# Substitutions in a nanobody against a Vigna LRR protein

The target is the disease resistance R13L4/SHOC-2-like LRR domain-containing protein from Vigna.

Target sequence: MLEGLTSLRTLDIHYCKKLKSLSEGVRHLAHLESLKIIDCPELMDLSSNMRQLTALQFVSISGYSTLPYGFQRVPFLRTLAITNCRSISLSDWVGDMTTLERLSIRNCEELRSLPSSIQRLINLSYLTIYCCPHLQERCKRETGEDWQYINHIPQLGLYP

Starting nanobody (VHH), numbered sequentially along the chain: QVQLVESGGGLVQAGGSLRLSCAASGFTSNDLLMRWYRQAPGKEREWVAAIDVLIGKTYYADSVKGRFTISRDNAKNTVYLQMNSLKPEDTAVYYCNVVDFSNRYREPEYWGQGTQVTVSA

All structures and binding effects described here are computed predictions, and none has been measured.

## Round 1: R106K

The substitution R106K, in the binder's CDR3, is predicted to be neutral. Arginine and lysine both only graze target R102, so the exchange probably has little to disturb. Binder R104 gains packing against target S34 without evident benefit, and the starting design is retained.

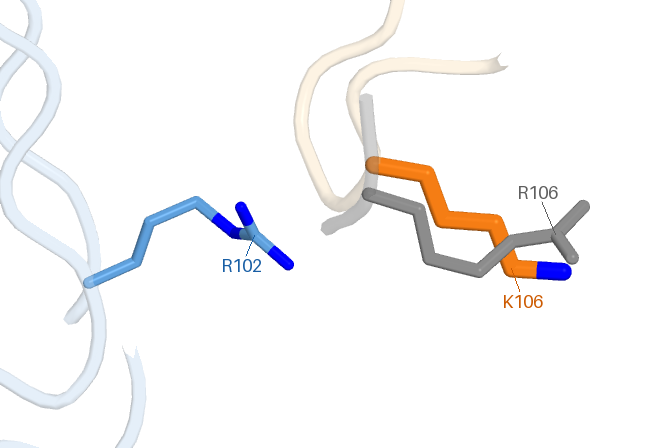
R106K beside target R102, with the old side chain in gray, the new one in orange and the target in blue. Only one of the repeated predictions is pictured each time, with dashes for its possible hydrogen bonds; the text follows the consensus of the predictions, so the two can differ.

## Round 2: E107Q

With E107Q in CDR3, the nanobody ranks far worse than the starting design. The glutamate forms a salt bridge with target R102, hydrogen-bonds to target S104, T128 and Y130, and rests against T128. The variant has no reliably modelled pose, so its contacts are unknown. Glutamine is similar in size but replaces a charged pair of hydrogen-bond acceptors with a neutral amide, which suggests that this polar cluster depends on the carboxylate. E107 stays.

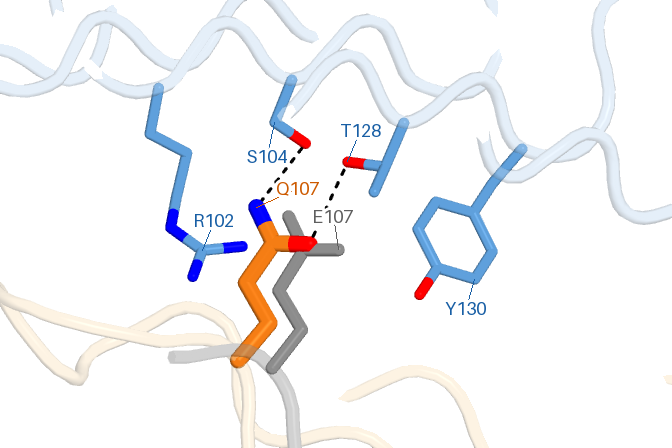
E107Q with target R102, S104, T128 and Y130.

## Round 3: R104K

R104K, also in CDR3, leaves the ranking about the same and is not adopted. Lysine preserves the salt bridge with target E33, the packing against target F58 and the backbone hydrogen bond to target T79. Only the hydrogen bond to target T10 disappears, and it seems dispensable.

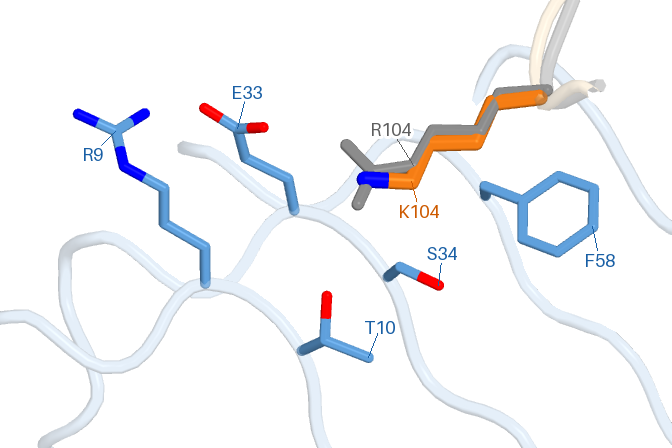
R104K with target R9, T10, E33, S34 and F58.

## Round 4: Y59F

The CDR2 substitution Y59F is disfavored by the calculation. Tyrosine hydrogen-bonds to target N107 and E109 and lies against target N107 and C131. Phenylalanine touches all three loop residues but, lacking the hydroxyl, makes neither hydrogen bond. Packing alone apparently cannot compensate, and tyrosine is kept.

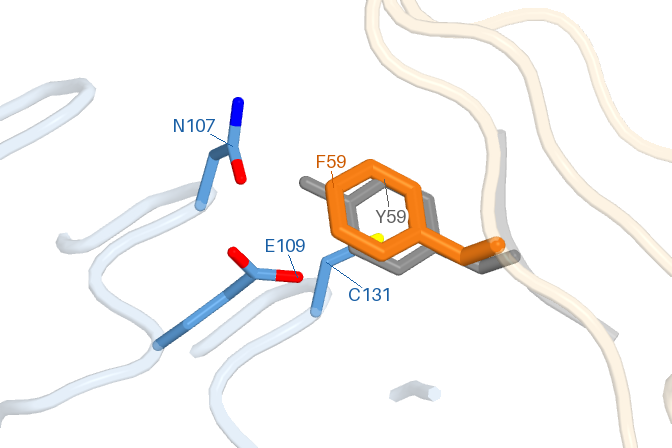
Y59F with target N107, E109 and C131.

## Round 5: D31K, D52F and Y59S

Combining D31K in CDR1 with D52F and Y59S in CDR2 gives a variant predicted to bind far worse. In the starting design, both aspartates form salt bridges with target R106, while binder D52 and Y59 both hydrogen-bond to target N107. The variant cannot be placed on the target with confidence. It removes two negative charges near an arginine, adds a positive one and loses the tyrosine ring. Any of these could contribute, but their effects are not separated here, and the set is discarded.

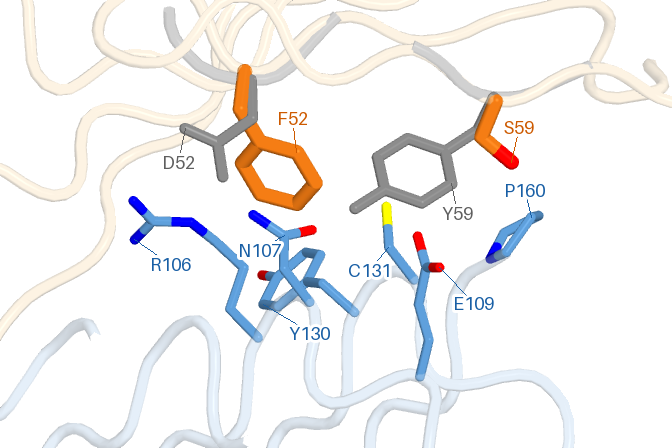
D52F and Y59S, laid onto the earlier design's pose, with target R106, N107, E109, Y130, C131 and P160.

## Round 6: Y59W

The modelled interaction gets weaker with Y59W in CDR2. Tryptophan still lies against target N107 and C131 and hydrogen-bonds to target E109, but the hydrogen bond to N107 is gone. Phenylalanine loses that bond too, so tyrosine's advantage may be a hydroxyl that reaches both polar partners. The starting design remains the best so far.

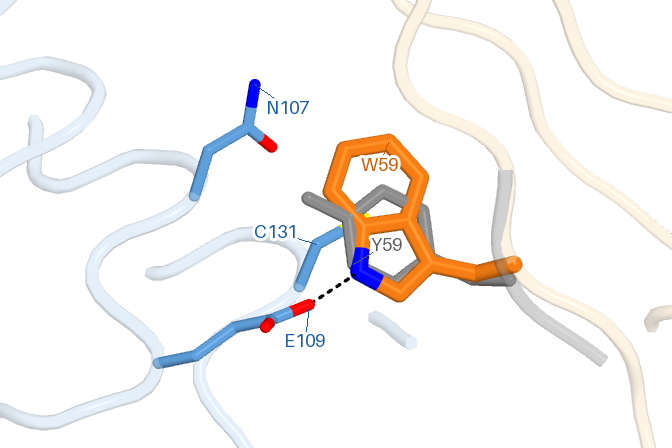
Y59W with target N107, E109 and C131.

## Round 7: L54N, F101I and E107N

L54N in CDR2, together with F101I and E107N in CDR3, is predicted to be strongly deleterious. Beforehand, binder L54 only brushes target R106, F101 packs against target R106 and Y130, and E107 holds its polar network around target R102. No dependable pose emerges for the variant, which is dropped. Given round 2, losing the carboxylate is a plausible cause, although the other two substitutions may add to the damage.

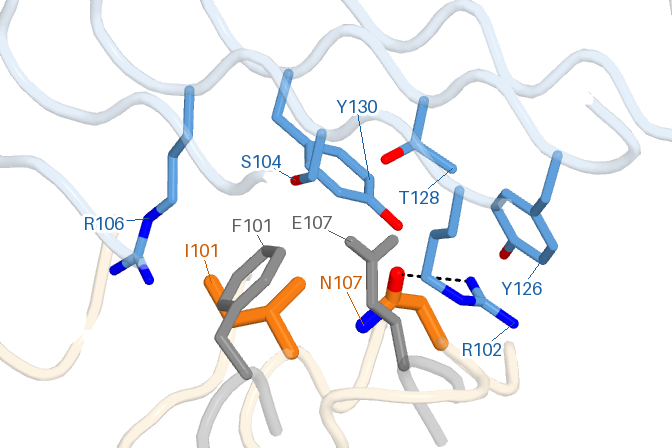
E107N and F101I with target R102, S104, R106, Y126, T128 and Y130.

## Round 8: D52E

D52E in CDR2 ranks worse and is not kept. Aspartate forms a salt bridge with target R106 and both hydrogen-bonds to and packs against target N107, whereas glutamate makes only glancing contact with these residues and target C131. Binder I55 also loses its packing against target N84 and N107, and binder Y59 its hydrogen bond to target E109. The charge is unchanged, so the extra methylene probably misplaces the carboxylate and unsettles the surrounding loop.

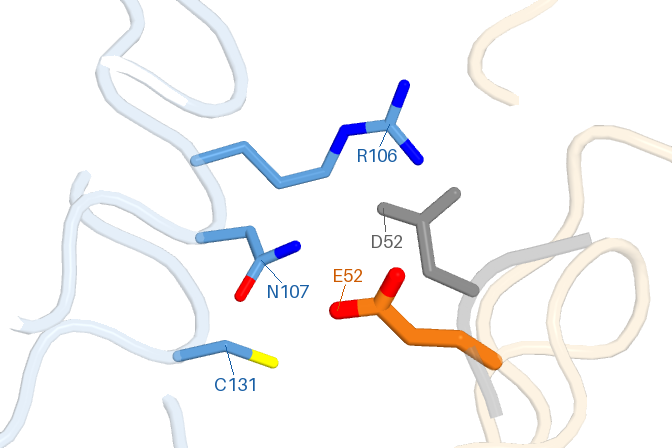
D52E with target R106, N107 and C131.

## Round 9: V99I

The calculation disfavors V99I in CDR3, so valine remains. Both side chains sit against target Y130, and the contacts do not explain the difference. The site may simply have little room for an additional carbon.

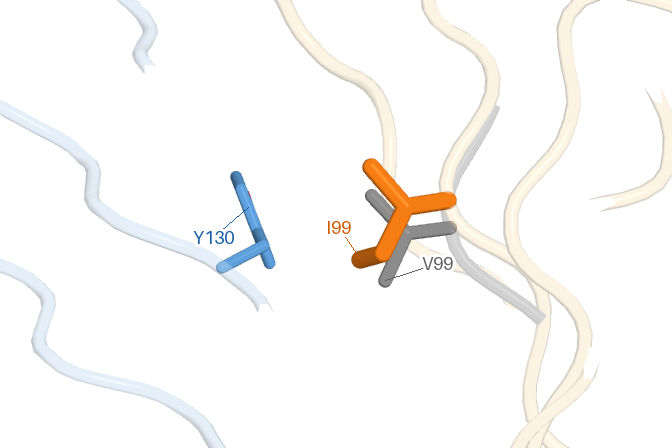
V99I with target Y130.

## Round 10: L54R

With L54R in CDR2, the nanobody is predicted to bind better. Leucine scarcely reaches target R106, whereas the longer, polar arginine hydrogen-bonds to target S62. This gain appears to outweigh two possible costs: the new positive charge lies near target R106, and binder D52 loses its hydrogen bond to target N107. The L54R variant becomes the best design so far.

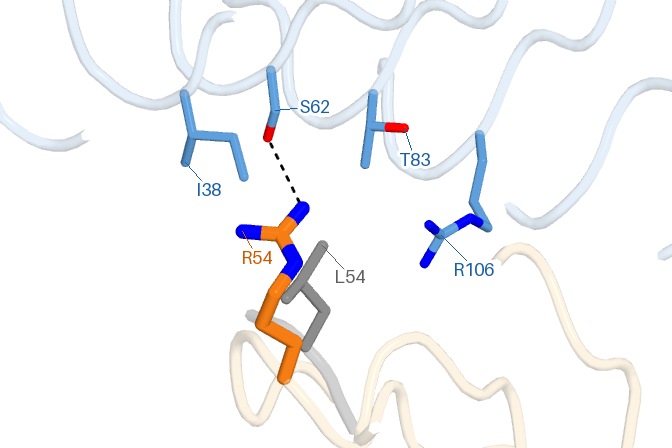
L54R with target I38, S62, T83 and R106.

## Round 11: K57V, N103I and R106K

Adding K57V in CDR2 and N103I and R106K in CDR3 to the L54R design weakens the modelled interaction. Binder K57 forms a hydrogen bond to target N84 and a salt bridge with target E109, and valine supplies neither. Position 103 loses a faint contact with target F58, position 106 stays marginal to target R102, and binder Y105 gains packing against target Q57 and F58. Since R106K was neutral in round 1, the lost K57 interactions are the likeliest explanation, though K57V is not tested alone. None of the three is carried forward.

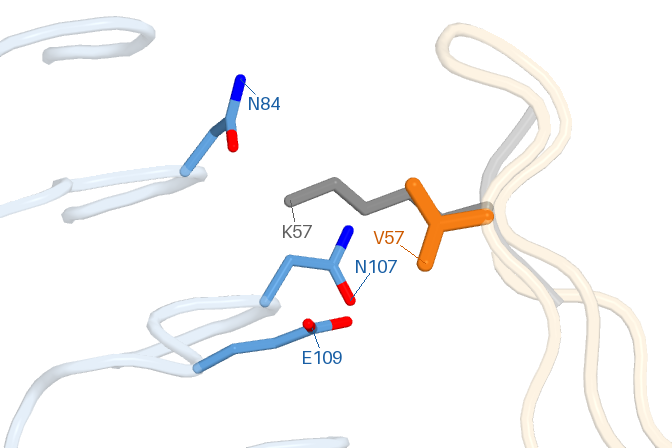
K57V with target N84, N107 and E109.

## Round 12: D52F

On the L54R background, D52F in CDR2 is favored by the calculation. The aspartate's salt bridge with target R106 gives way to a ring that packs against target R106, N107 and C131. Target R106 also loses its salt bridge with binder D31 and gains one with binder E107. Binder R54 is no longer close to that like charge, while binder L33 loses contact with target C131.

Broader packing and the rearranged charges plausibly account for the gain. Phenylalanine is larger than glutamate, so bulk alone is unlikely to explain round 8. D52F was also part of the disfavored combination in round 5, before R54 was present, which shows that a combination can conceal a substitution that helps in another setting. D52F joins L54R in the best design so far.

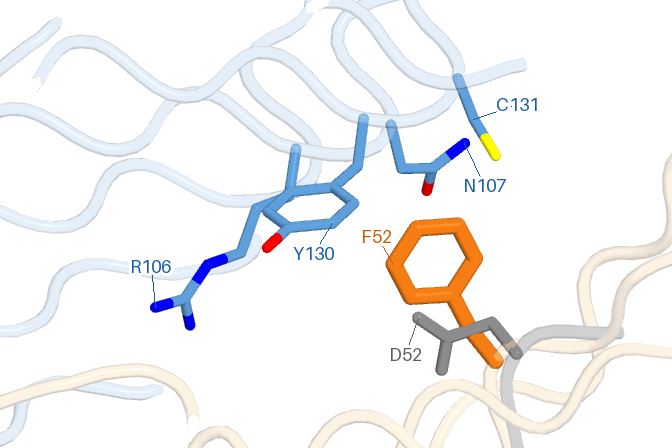
D52F with target R106, N107, Y130 and C131.

## Round 13: R35G, R106I and E109L

R35G in CDR1, with R106I and E109L in CDR3, is predicted to be beneficial. All three binder positions have little direct contact with the target. R35 skims target Y130, Y159 and P160, and glycine skims only Y159. Position 106 remains at the edge of target R102, and L109 lightly meets target Y159 where the glutamate had no stable contact.

The larger changes occur elsewhere. Binder L33 and Y37 now pack against target Y159, and L33 regains target C131, while binder R54 loses its contacts with target I38 and S62. Removing charged side chains may let Y159 settle into a less polar surface, but no single substitution can be credited. All three are carried forward.

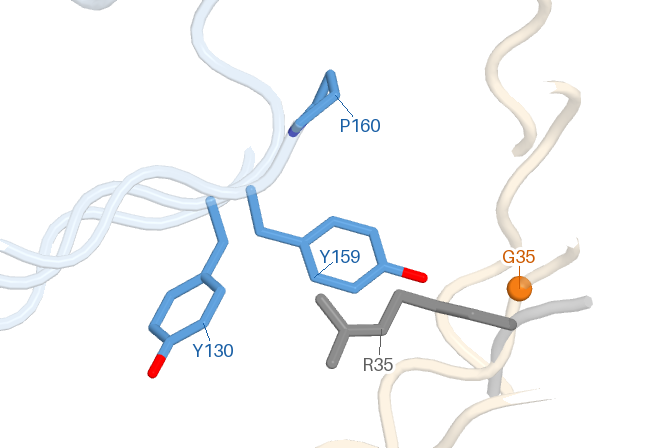
R35G with target Y130, Y159 and P160.

## Round 14: I106L

I106L in CDR3 ranks about level with the best design so far, and isoleucine is retained. Either isomer makes only slight contact with target R102. As in round 1, a conservative exchange at this peripheral position seems to matter little.

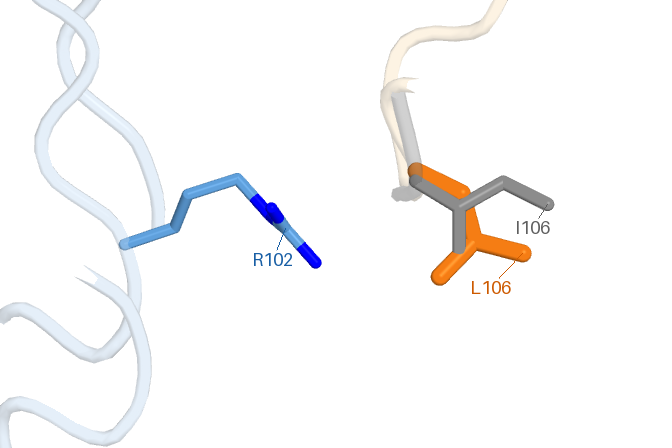
I106L with target R102.

## Round 15: F101Q

The modelled interaction becomes far weaker with F101Q in CDR3. Phenylalanine lies against target R106 and Y130, whose flat guanidinium and phenol groups suit an aromatic partner. The glutamine variant yields no trustworthy pose, presumably because a flexible, polar side chain cannot replace that surface. Unlike round 7, this round isolates position 101, and F101 is kept.

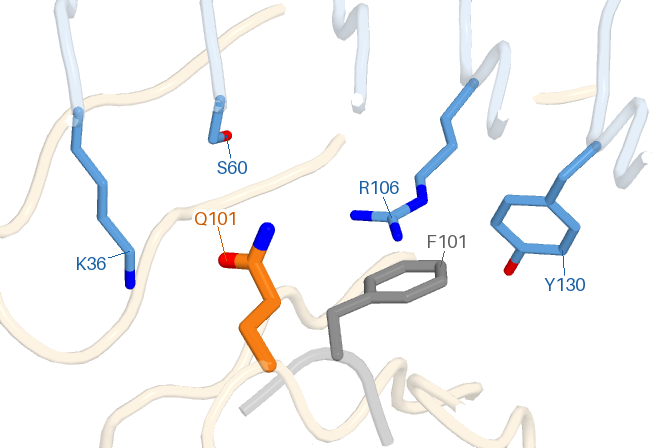
F101Q with target K36, S60, R106 and Y130.

## Round 16: R104K

Repeated on the current background, R104K in CDR3 is again predicted to be neutral. Lysine maintains the packing against target S34 and F58, but this time the salt bridge with target E33 is lost. That ion pair therefore appears to contribute little here. The substitution is not adopted.

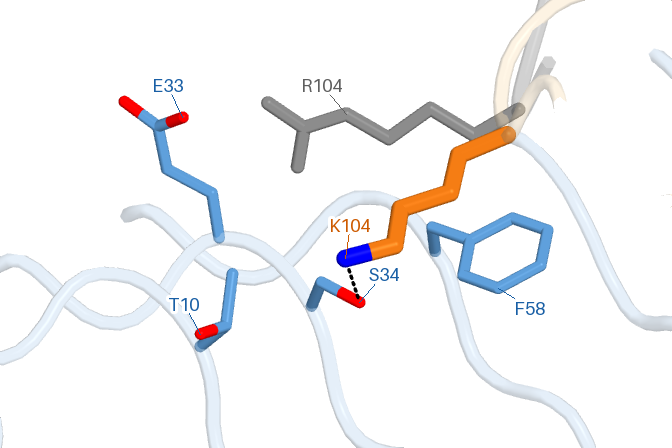
R104K with target T10, E33, S34 and F58.

## The design with R35G, D52F, L54R, R106I and E109L

The best design overall is the one from round 13. It ranks far better than the starting nanobody, and its interface is predicted with confidence.

Final sequence: QVQLVESGGGLVQAGGSLRLSCAASGFTSNDLLMGWYRQAPGKEREWVAAIFVRIGKTYYADSVKGRFTISRDNAKNTVYLQMNSLKPEDTAVYYCNVVDFSNRYIEPLYWGQGTQVTVSA

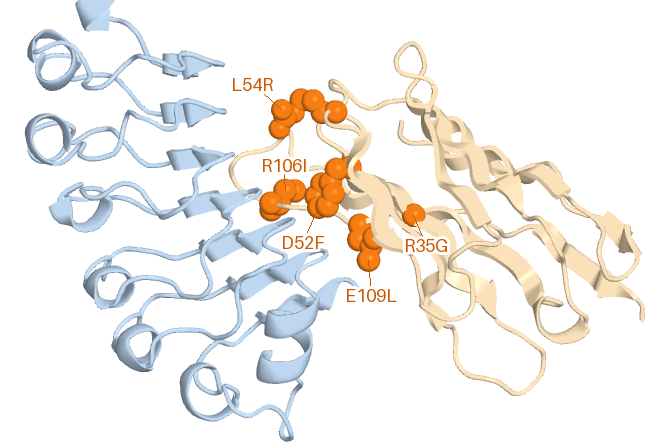
The whole final complex, with the target in pale blue, the binder in pale orange and the side chains that differ from the start as orange spheres.

## What the predictions favor against this target

The clearest preferences lie where CDR3 meets the target's strands. The predictions favor glutamate at binder position 107, pairing with target R102 and R106 and hydrogen-bonding to S104, T128 and Y130. They also favor phenylalanine at position 101, against target R106 and Y130. Glutamine at either position is strongly disfavored, and valine is preferred to isoleucine at nearby position 99.

At the target's loops, the calculation prefers phenylalanine to aspartate at binder position 52, and disfavors glutamate there. Position 59 is best served by tyrosine, whose hydrogen bonds to target N107 and E109 are not fully reproduced by phenylalanine or tryptophan. Binder K57 seems worth keeping opposite target E109, although the evidence comes from a combined change. Arginine is favored over leucine at position 54, even though its hydrogen bond to target S62 does not persist in the final model.

Around target Y159 and P160, the favored design presents a largely nonpolar surface of binder L33, Y37, W47 and V99, with a hydrogen bond from N97 to Y159. Replacing the charged residues at binder positions 35, 106 and 109 with glycine and aliphatic side chains is favored as a set. Conservative exchanges at binder positions 104 and 106 are tolerated but bring no predicted gain, whereas even small changes at positions 59, 99 and 107 are predicted to weaken binding.